# Fitting an antibody to a Desulfitibacter cupin

How can an antibody grip a surface that mixes charged side chains, hydrophobic patches and exposed backbone? Each polar group it covers gives up contact with water and needs something in return. That is the problem posed by this site, made of strands and loops on a cupin type-2 domain-containing protein from Desulfitibacter.

Target sequence: MVKTVDIKNVEWRPHPNPKCVKTYLKPLLTPADDPNLRTALMKIEPGGIIPAHTHETLEFFYFLEGEGIMTKGKVEEKAVPGQGVNVPLGITHGLKNETLYDLVFLSCFAPGNK

Starting antibody Fv: VH: EVQLVESGGGLIQPGGSLRLSCAASGLNFSLYKMSWVRQAPGKGLEWVSVIGADGRTLYADSVKGRFTISRDNSKNTLYLQMNSLRAEDTAVYYCARLFTLNYSWGQGTLVTVSS VL: DIQMTQSPSSLSASVGDRVTITCQASQDISFLVNWYQQKPGKAPKLLIYDSTNLETGVPSRFSGSGSGTDFTFTISSLQPEDIATYYCQQRWNFPLTFGQGTRLEIK

In silico complex, binder last:
């Protein structure tokens, strides 16, 4: 079945990982829809953080609004609108908002049921 | 090693102006929000202002309209322009990173406002 | 604004004692509390970040706990070099606010 999600009809909810700070998401494609891919619109408010971590899924982020700092292994780089970033399996990564406005990005995880 | 070094403090009369500087080294300065925090003699710590990596600013109500925070990323330097100084602004002023797991403080610069 | 109410305001204890300092936030701030040590004439030094995490190079006798509104800082066995004023600080929202401080002395 073709699915359309209008983000105006989806509420922001806190990131389920309790270590995340001021991080919210709107689910788009969920594991109930498809086990192969999970997607969400993400928001990190000023001073918020997704702590550096590793995990066993492929991740892709596409930045839409604001600026962030992406940790890629030992390196920190600015993330800006229009950039897409892939995170291979086992690579330490994190994201933080060192600005005074919201950072908004699309997140994609494969497989989605992990 | 991250180092933050404040300068520009001194003695000034009420109503005067003073500009503080903070030279930063050992970090990619342009990526981080930076704050000023002050401590009046014998008193606790009071946050004064922050400037984000995006250049946006916020101020404590006690200094809003009188103080201006700014940064020059090409010089790795944070500034605090203080106008219309009052006796209650007398304090040691610290340059600090206070956010998102990268915490650093300078050693402070003393500002004394008295007749 | 978020108020941080720190207790006690001063404390005297013997070397080897367990010392406990508390902070209460005026609203839920999750785990976003830091603890600083400040010695006379020096800048504050971060000891504990985000309630429970020990900063690099800080001795293991220092610890923190709590979430929501109630936070605790503990020195498990007081040492002479621990004479200082201790501050909690919330980083949930601006303006950033500190507890009023706890002055620790050794008998």
């Amino acid at each position: 079945m073709v699915k359309t999600v209008d983000i105006k009809n989806v509420e922001w909810r806190p990131h389920p990982n309790p270590k995340c700070v001021k991080t919210y998401l709107k689910p788009l494609l969920t594991p109930a829809d498809d086990p192969n891919l999970r997607t969400a619109l993400m928001k990190i408010e000023p001073g918020g953080i997704i702590p550096a971590h590793t995990h066993e899924t492929l991740e892709f982020f596409y930045f839409l609004e604001g600026e962030g700092i992406m940790t890629k292994g030992k390196v920190e780089e600015k993330a800006v609108p229009g950039q897409g970033v892939n995170v291979p399996l086992g690579i330490t990564h994190g994201l933080k908002n060192e600005t005074l406005y919201d950072l908004v990005f699309l997140s994609c995880f494969a497989p989605g049921n992990k | 090693e991250v180092q933050l070094v404040e300068s520009g403090g001194g003695l000034i009369q009420p109503g005067g102006s003073l500009r503080l500087s903070c030279a930063a080294s050992g970090l990619n300065f342009s990526l981080y929000k930076m704050s000023w925090v002050r401590q009046a003699p014998g008193k606790g710590l009071e946050w004064v202002s922050v400037i984000g990596a995006d250049g946006r600013t916020l101020y404590a109500d006690s200094v809003k309209g009188r103080f201006t925070i700014s940064r020059d990323n090409s010089k790795n330097t944070l500034y605090l322009q203080m106008n219309s100084l009052r006796a209650e602004d007398t304090a040691v002023y610290y340059c600090a990173r206070l956010f998102t797991l990268n915490y650093s403080w300078g050693q402070g610069t003393l500002v004394t406002v008295s007749s | 604004d978020i108020q941080m109410t720190q207790s006690p305001s001063s404390l005297s204890a013997s070397v080897g004692d367990r010392v406990t300092i508390t902070c209460q936030a005026s609203q839920d701030i999750s785990f976003l509390v830091n603890w600083y040590q400040q010695k006379p004439g020096k800048a504050p030094k971060l000891l504990i970040y985000d309630s429970t995490n020990l900063e690099t190079g800080v001795p293991s006798r220092f610890s923190g706990s709590g979430s929501g509104t109630d936070f605790t800082f503990t020195i498990s066995s007081l040492q002479p070099e621990d004479i200082a004023t201790y501050y909690c600080q919330q980083r949930w929202n601006f303006p950033l606010t500190f507890g009023q401080g706890t002055r620790l002395e050794i008998k």

H: and L: mark the binder's heavy and light chains, and unprefixed residues belong to the target. Numbering is sequential along each chain. All structures and outcomes here are computed predictions, untested by experiment.

## Design 1: L:p.Ser30Arg

Problem: L:Ser30, in CDR-L1, has no steady contact with the target. Is the arginine variant predicted to retain less affinity than the starting design?

Solution: No, it is predicted to hold more, and becomes the running best. L:Arg30 hydrogen-bonds to the backbone of Pro18 and Cys20, although L:Arg91 loses its bond to the Gly47 backbone. Arginine's length probably lets it reach loop carbonyls that serine cannot.

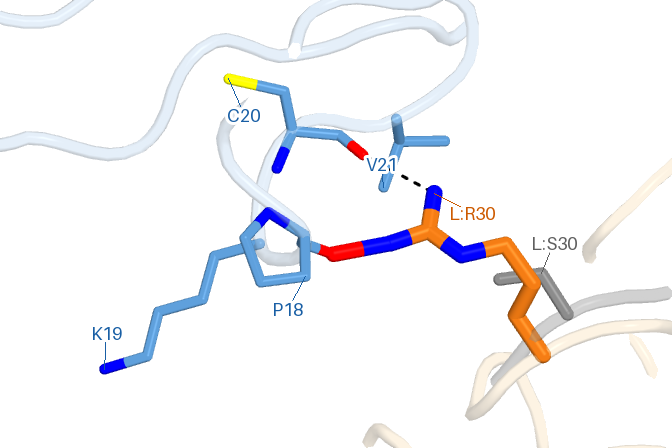
L:p.Ser30Arg, with the old side chain gray, the new one orange, and target Pro18, Lys19, Cys20 and Val21 blue. Throughout, dashed lines are the polar contacts of just the one model drawn; the text follows the consensus of the predictions, so the two can differ.

## Design 2: H:p.Asp54Thr

Problem: H:Asp54, in CDR-H2, rests against Thr99 and hydrogen-bonds to the Leu100 backbone. What is the predicted consequence of threonine here?

Solution: Greatly reduced predicted binding, so aspartate stays. No reliable pose emerges, leaving the new contacts unknown.

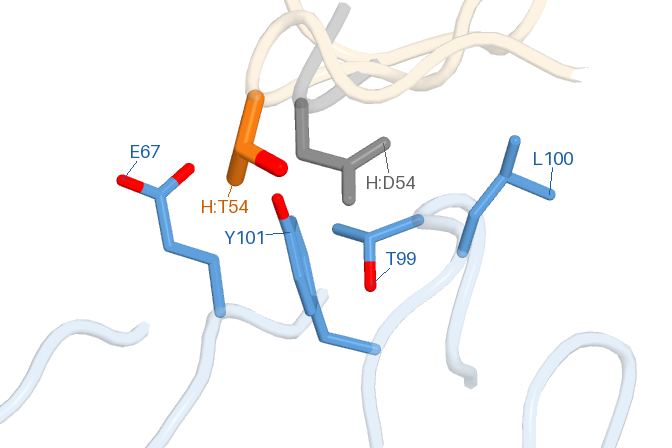
H:p.Asp54Thr beside target Glu67, Thr99, Leu100 and Tyr101.

## Design 3: H:p.Asp54Lys

Problem: Lysine replaces the same aspartate, reversing the charge beside Thr99 and Leu100. Should we expect binding to be kept, gained or lost?

Solution: A large loss is expected, and the running best stands. The complex cannot be modelled with confidence, but lysine's side chain cannot accept a hydrogen bond from the backbone, which may contribute.

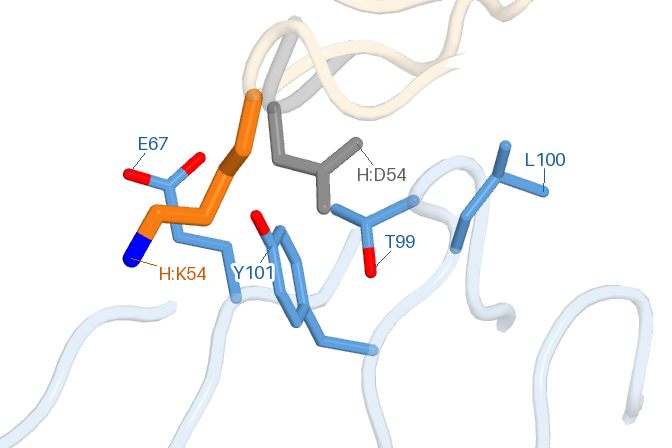
H:p.Asp54Lys beside target Glu67, Thr99, Leu100 and Tyr101.

## Design 4: H:p.Lys33Asp

Problem: H:Lys33, in CDR-H1, lies against Glu98, forms a salt bridge with it and hydrogen-bonds to the Asn97 backbone. Its own backbone also bonds to Glu98. Is aspartate bad news for predicted binding?

Solution: No, the prediction is very good news, and this becomes the running best. H:Asp33 keeps the backbone bond to Glu98 despite their like charges. In CDR-H3, H:Arg97 gains a salt bridge with Glu98 and H:Phe99 meets Pro46. Removing the long lysine may let that loop settle against the target.

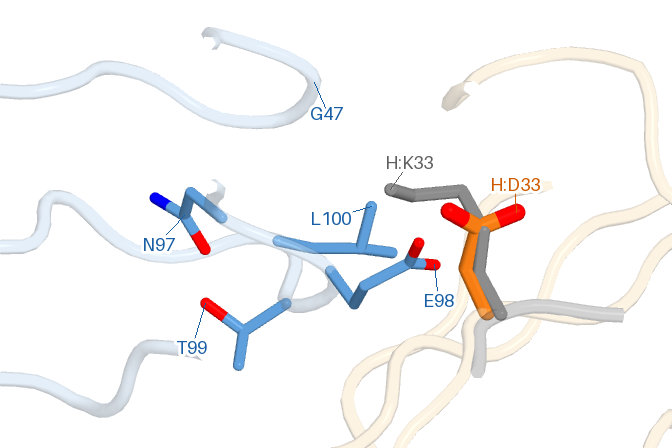
H:p.Lys33Asp with target Gly47 and Asn97 through Leu100.

## Design 5: H:p.Asp33Ala

Problem: H:Asp33 bonds to Glu98 through its backbone while holding a negative charge nearby. Is the alanine variant predicted to retain less affinity than the running best?

Solution: No, its predicted affinity is higher, and alanine is carried forward. The backbone bond survives and the like-charge pairing disappears. H:Phe99 gains contact with Glu98, Thr99 and Leu100, though the H:Arg97 salt bridge goes. Comparing lysine, aspartate and alanine suggests that this position contributes through its backbone and suits a small, neutral side chain.

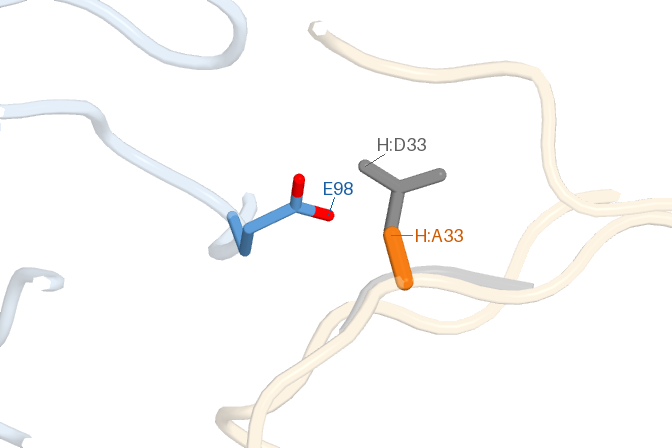
H:p.Asp33Ala beside target Glu98.

## Design 6: H:p.Thr100Asp

Problem: H:Thr100, in CDR-H3, nestles among Gly47, Ile49, Lys96 and Glu98, hydrogen-bonding to the last. What does aspartate mean for predicted binding?

Solution: Reduced binding in the model, so threonine stays. H:Asp100 only grazes Ile49 and Glu98. L:Phe31 gains Pro18, but packing is lost between H:Phe99 and Thr99 and between L:Trp92 and Lys22. A carboxylate is probably a poor substitute for a hydroxyl that can donate a hydrogen bond to glutamate.

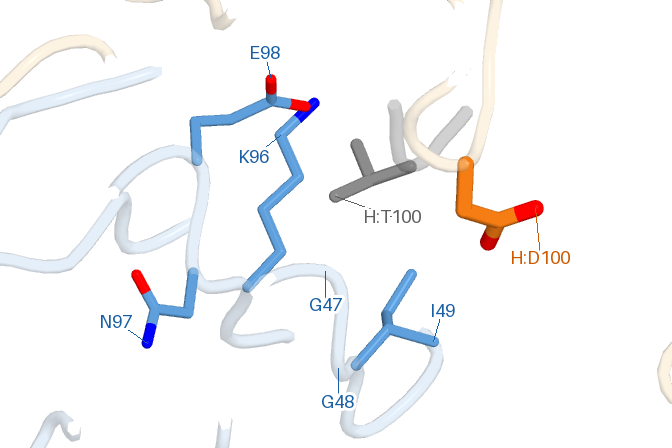
H:p.Thr100Asp with target Gly47, Ile49, Lys96 and Glu98.

## Design 7: L:p.Leu32Val

Problem: L:Leu32, in CDR-L1, leans on Val21. Is the smaller valine expected to keep, gain or lose binding?

Solution: It is expected to keep about the same binding, and is not adopted. L:Val32 still touches Val21, so either hydrophobic side chain seems sufficient.

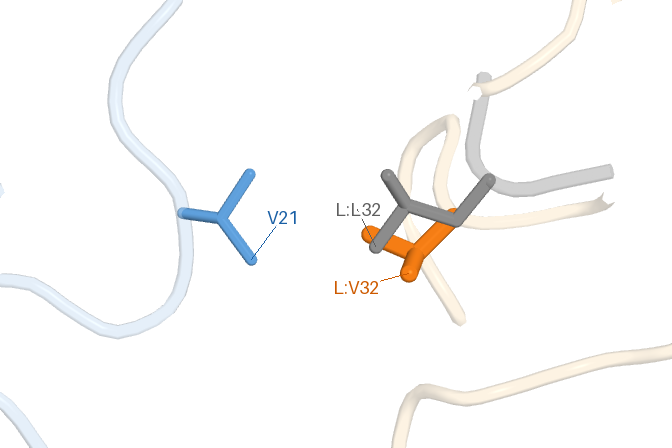
L:p.Leu32Val beside target Val21.

## Design 8: H:p.Thr100Arg

Problem: Arginine replaces H:Thr100, with its close packing and hydrogen bond to Glu98. Is that bad news for predicted binding?

Solution: Yes, the prediction is very bad news, and threonine remains. H:Arg100 touches Ile49 and bonds to the Lys19 backbone but gives up Gly47, Lys96 and Glu98. H:Phe99 also leaves Thr99 and Leu100. Arginine appears too long for the space threonine fills.

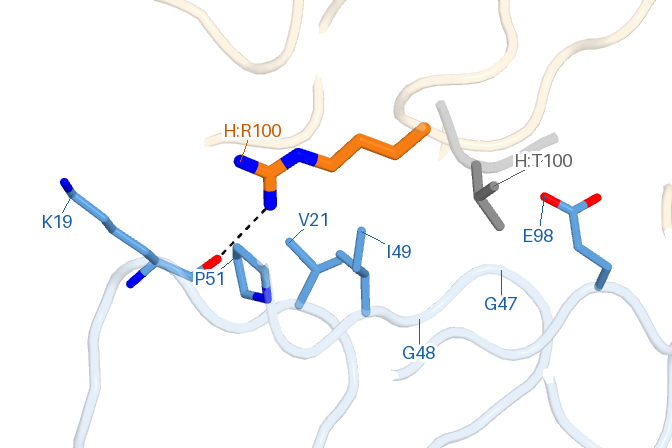
H:p.Thr100Arg with target Lys19, Gly47, Ile49 and Glu98.

## Design 9: H:p.Asn102Pro

Problem: H:Asn102, in CDR-H3, just brushes Lys96. Is the proline variant predicted to retain less affinity than the running best?

Solution: No, predicted affinity is about the same, and asparagine stays. H:Pro102 makes no lasting target contact. The backbones of H:Thr100 and H:Leu101 gain hydrogen bonds to Glu98 and Lys96 respectively, while H:Phe99 loses Thr99 and H:Leu101 loses Ile49. These changes may cancel.

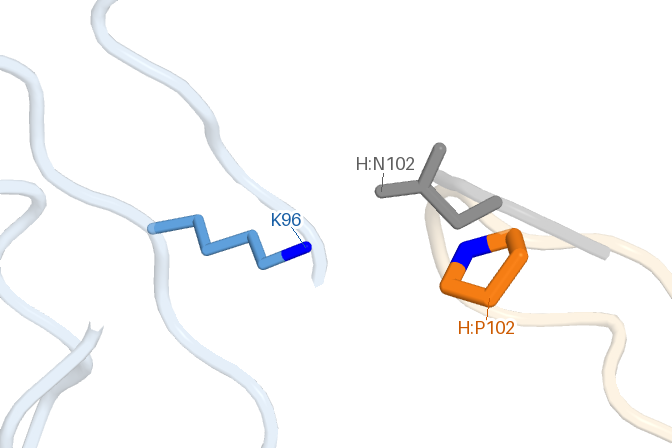
H:p.Asn102Pro near target Lys96.

## Design 10: H:p.Leu101Glu

Problem: H:Leu101, in CDR-H3, sits against Ile49. How would you summarise the predicted effect of glutamate?

Solution: Essentially unaltered predicted binding, so leucine stays. H:Glu101 contacts Lys96 and forms a salt bridge with it, but also approaches the negative Glu76, while H:Phe99 loses Thr99. Repulsion and lost packing plausibly offset the new attraction.

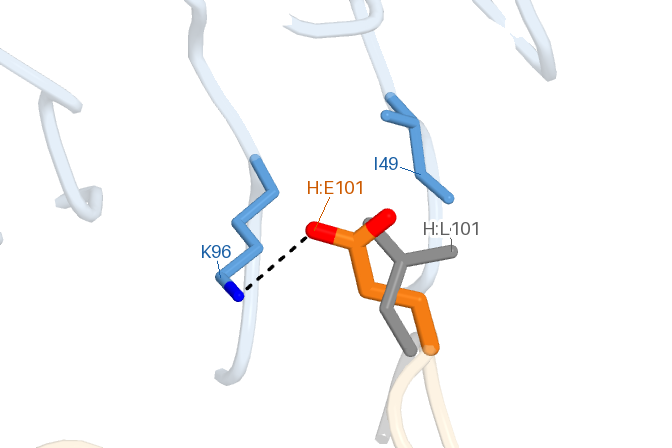
H:p.Leu101Glu with target Ile49 and Lys96.

## Design 11: H:p.Gly52Lys

Problem: H:Gly52, in CDR-H2, lightly touches Glu98, Thr99 and Leu100. Is lysine expected to keep, gain or lose binding?

Solution: It is expected to lose a great deal, and glycine stays. There is no trustworthy pose to explain why, though a long side chain might crowd the target loop.

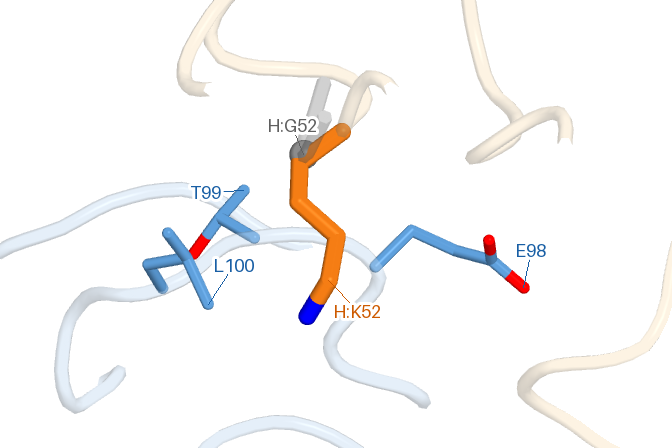
H:p.Gly52Lys beside target Glu98, Thr99 and Leu100.

## Design 12: H:p.Gly52Leu

Problem: Leucine adds a hydrophobic side chain where H:Gly52 skims that same loop. Is this bad news for predicted binding?

Solution: Yes, modelled binding is far weaker, and the running best stands. H:Leu52 presses against Thr99 and Leu100, H:Asp54 gains Tyr101, and the H:Thr100 backbone bonds to Glu98. However, H:Val50 loses Leu100, and H:Phe99 loses both Thr99 and Leu100. Together with the lysine result, this suggests that bulk here displaces more useful packing.

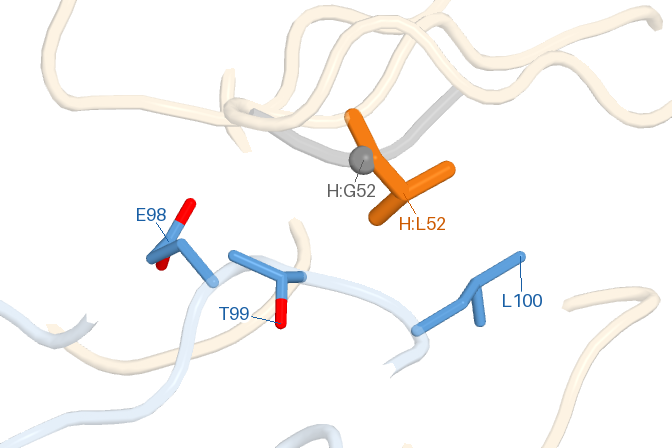
H:p.Gly52Leu beside target Glu98, Thr99 and Leu100.

## Design 13: H:p.Asp54Pro

Problem: H:Asp54 contacts Thr99 and bonds to the Leu100 backbone. Is the proline variant predicted to retain less affinity than the running best?

Solution: Yes, it is predicted to retain far less, so aspartate stays. H:Pro54 touches Glu67 and Thr99 but lacks the bond to Leu100, and H:Phe99 loses Thr99. Threonine, lysine and proline may all fall short because none offers a hydrogen-bond acceptor where aspartate does.

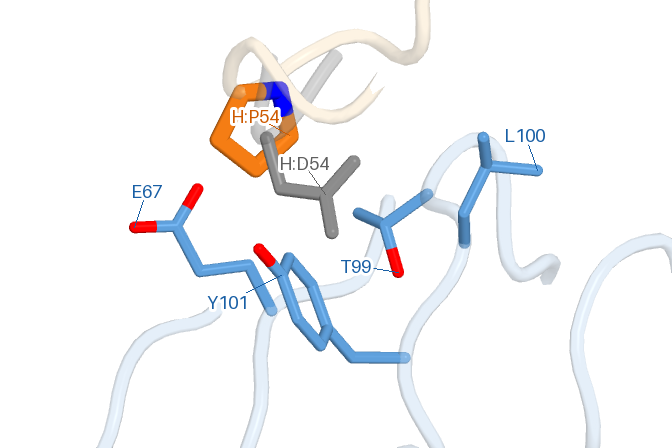
H:p.Asp54Pro beside target Glu67, Thr99, Leu100 and Tyr101.

## Design 14: L:p.Val33Leu

Problem: L:Val33, in CDR-L1, makes no persistent target contact. What is the predicted consequence of leucine?

Solution: Predicted binding is roughly unaltered, and valine stays. L:Leu33 does not engage the target either, which probably explains the tolerance.

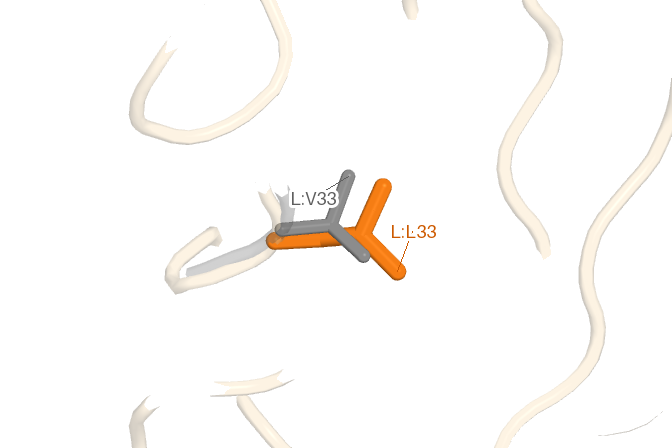
L:p.Val33Leu, with no target residue near enough to draw.

## Design 15: H:p.Thr100Tyr

Problem: Tyrosine puts a hydroxyl on a large ring where H:Thr100 contacts Gly47, Ile49, Lys96 and Glu98. Should we expect binding to be kept, gained or lost?

Solution: A loss is expected, so threonine stays. H:Tyr100 retains only Ile49, and H:Phe99 loses Pro46 and Thr99. As with aspartate and arginine, the likely cost is threonine's compact fit and its bond to Glu98.

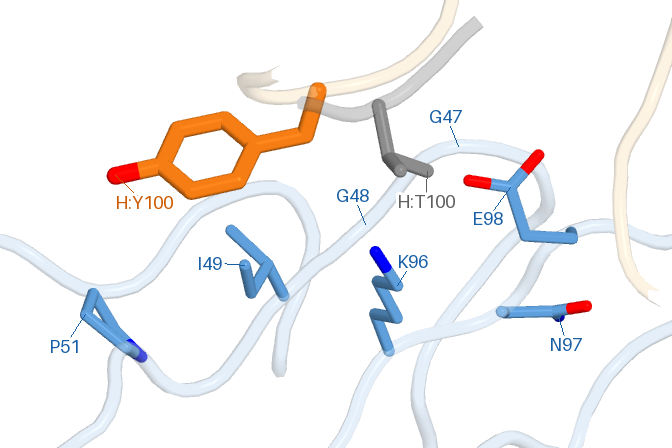
H:p.Thr100Tyr with target Gly47, Ile49, Lys96 and Glu98.

## The combined mutations: L:p.Ser30Arg and H:p.Lys33Ala

Design 5 is the overall best, with a confidently modelled interface and far better predicted binding than the start.

Final sequences: VH: EVQLVESGGGLIQPGGSLRLSCAASGLNFSLYAMSWVRQAPGKGLEWVSVIGADGRTLYADSVKGRFTISRDNSKNTLYLQMNSLRAEDTAVYYCARLFTLNYSWGQGTLVTVSS VL: DIQMTQSPSSLSASVGDRVTITCQASQDIRFLVNWYQQKPGKAPKLLIYDSTNLETGVPSRFSGSGSGTDFTFTISSLQPEDIATYYCQQRWNFPLTFGQGTRLEIK

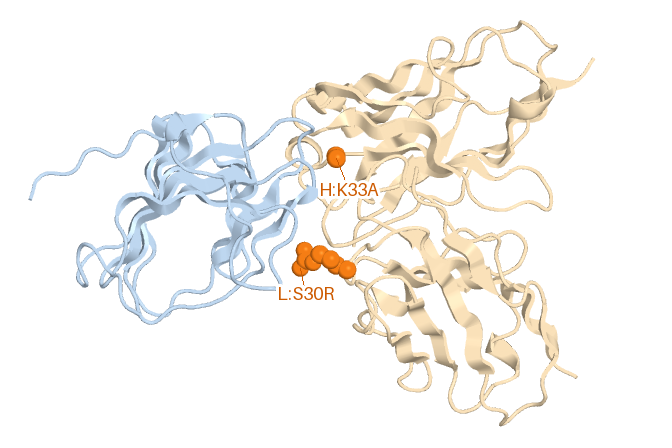
The final complex, with the target pale blue, the binder pale orange, and the side chains from L:p.Ser30Arg and H:p.Lys33Ala as orange spheres.

## What this target wants

The predictions favor a close fit around the target loop from Glu98 to Tyr101. Glu98 hydrogen-bonds with H:Thr100 and the backbones of H:Ala33 and H:Ala53, while H:Asp54 supplies an acceptor for the Leu100 backbone. Hydrophobic H:Val50, H:Leu58 and H:Phe99 gather around Leu100, although their importance is not tested by mutation.

On the neighbouring target loop, the predictions favor a long hydrogen-bond donor, L:Arg30, for the Cys20 backbone, and accept either leucine or valine at L:32 against Val21.

They also favor a small, neutral residue at H:33, glycine at H:52, aspartate at H:54 and a compact hydroxyl-bearing side chain at H:100. They argue against bulk at H:52 and against bulk or charge at H:33 and H:100. A salt bridge alone is no assurance of better predicted binding, so weigh each new contact against the packing it displaces.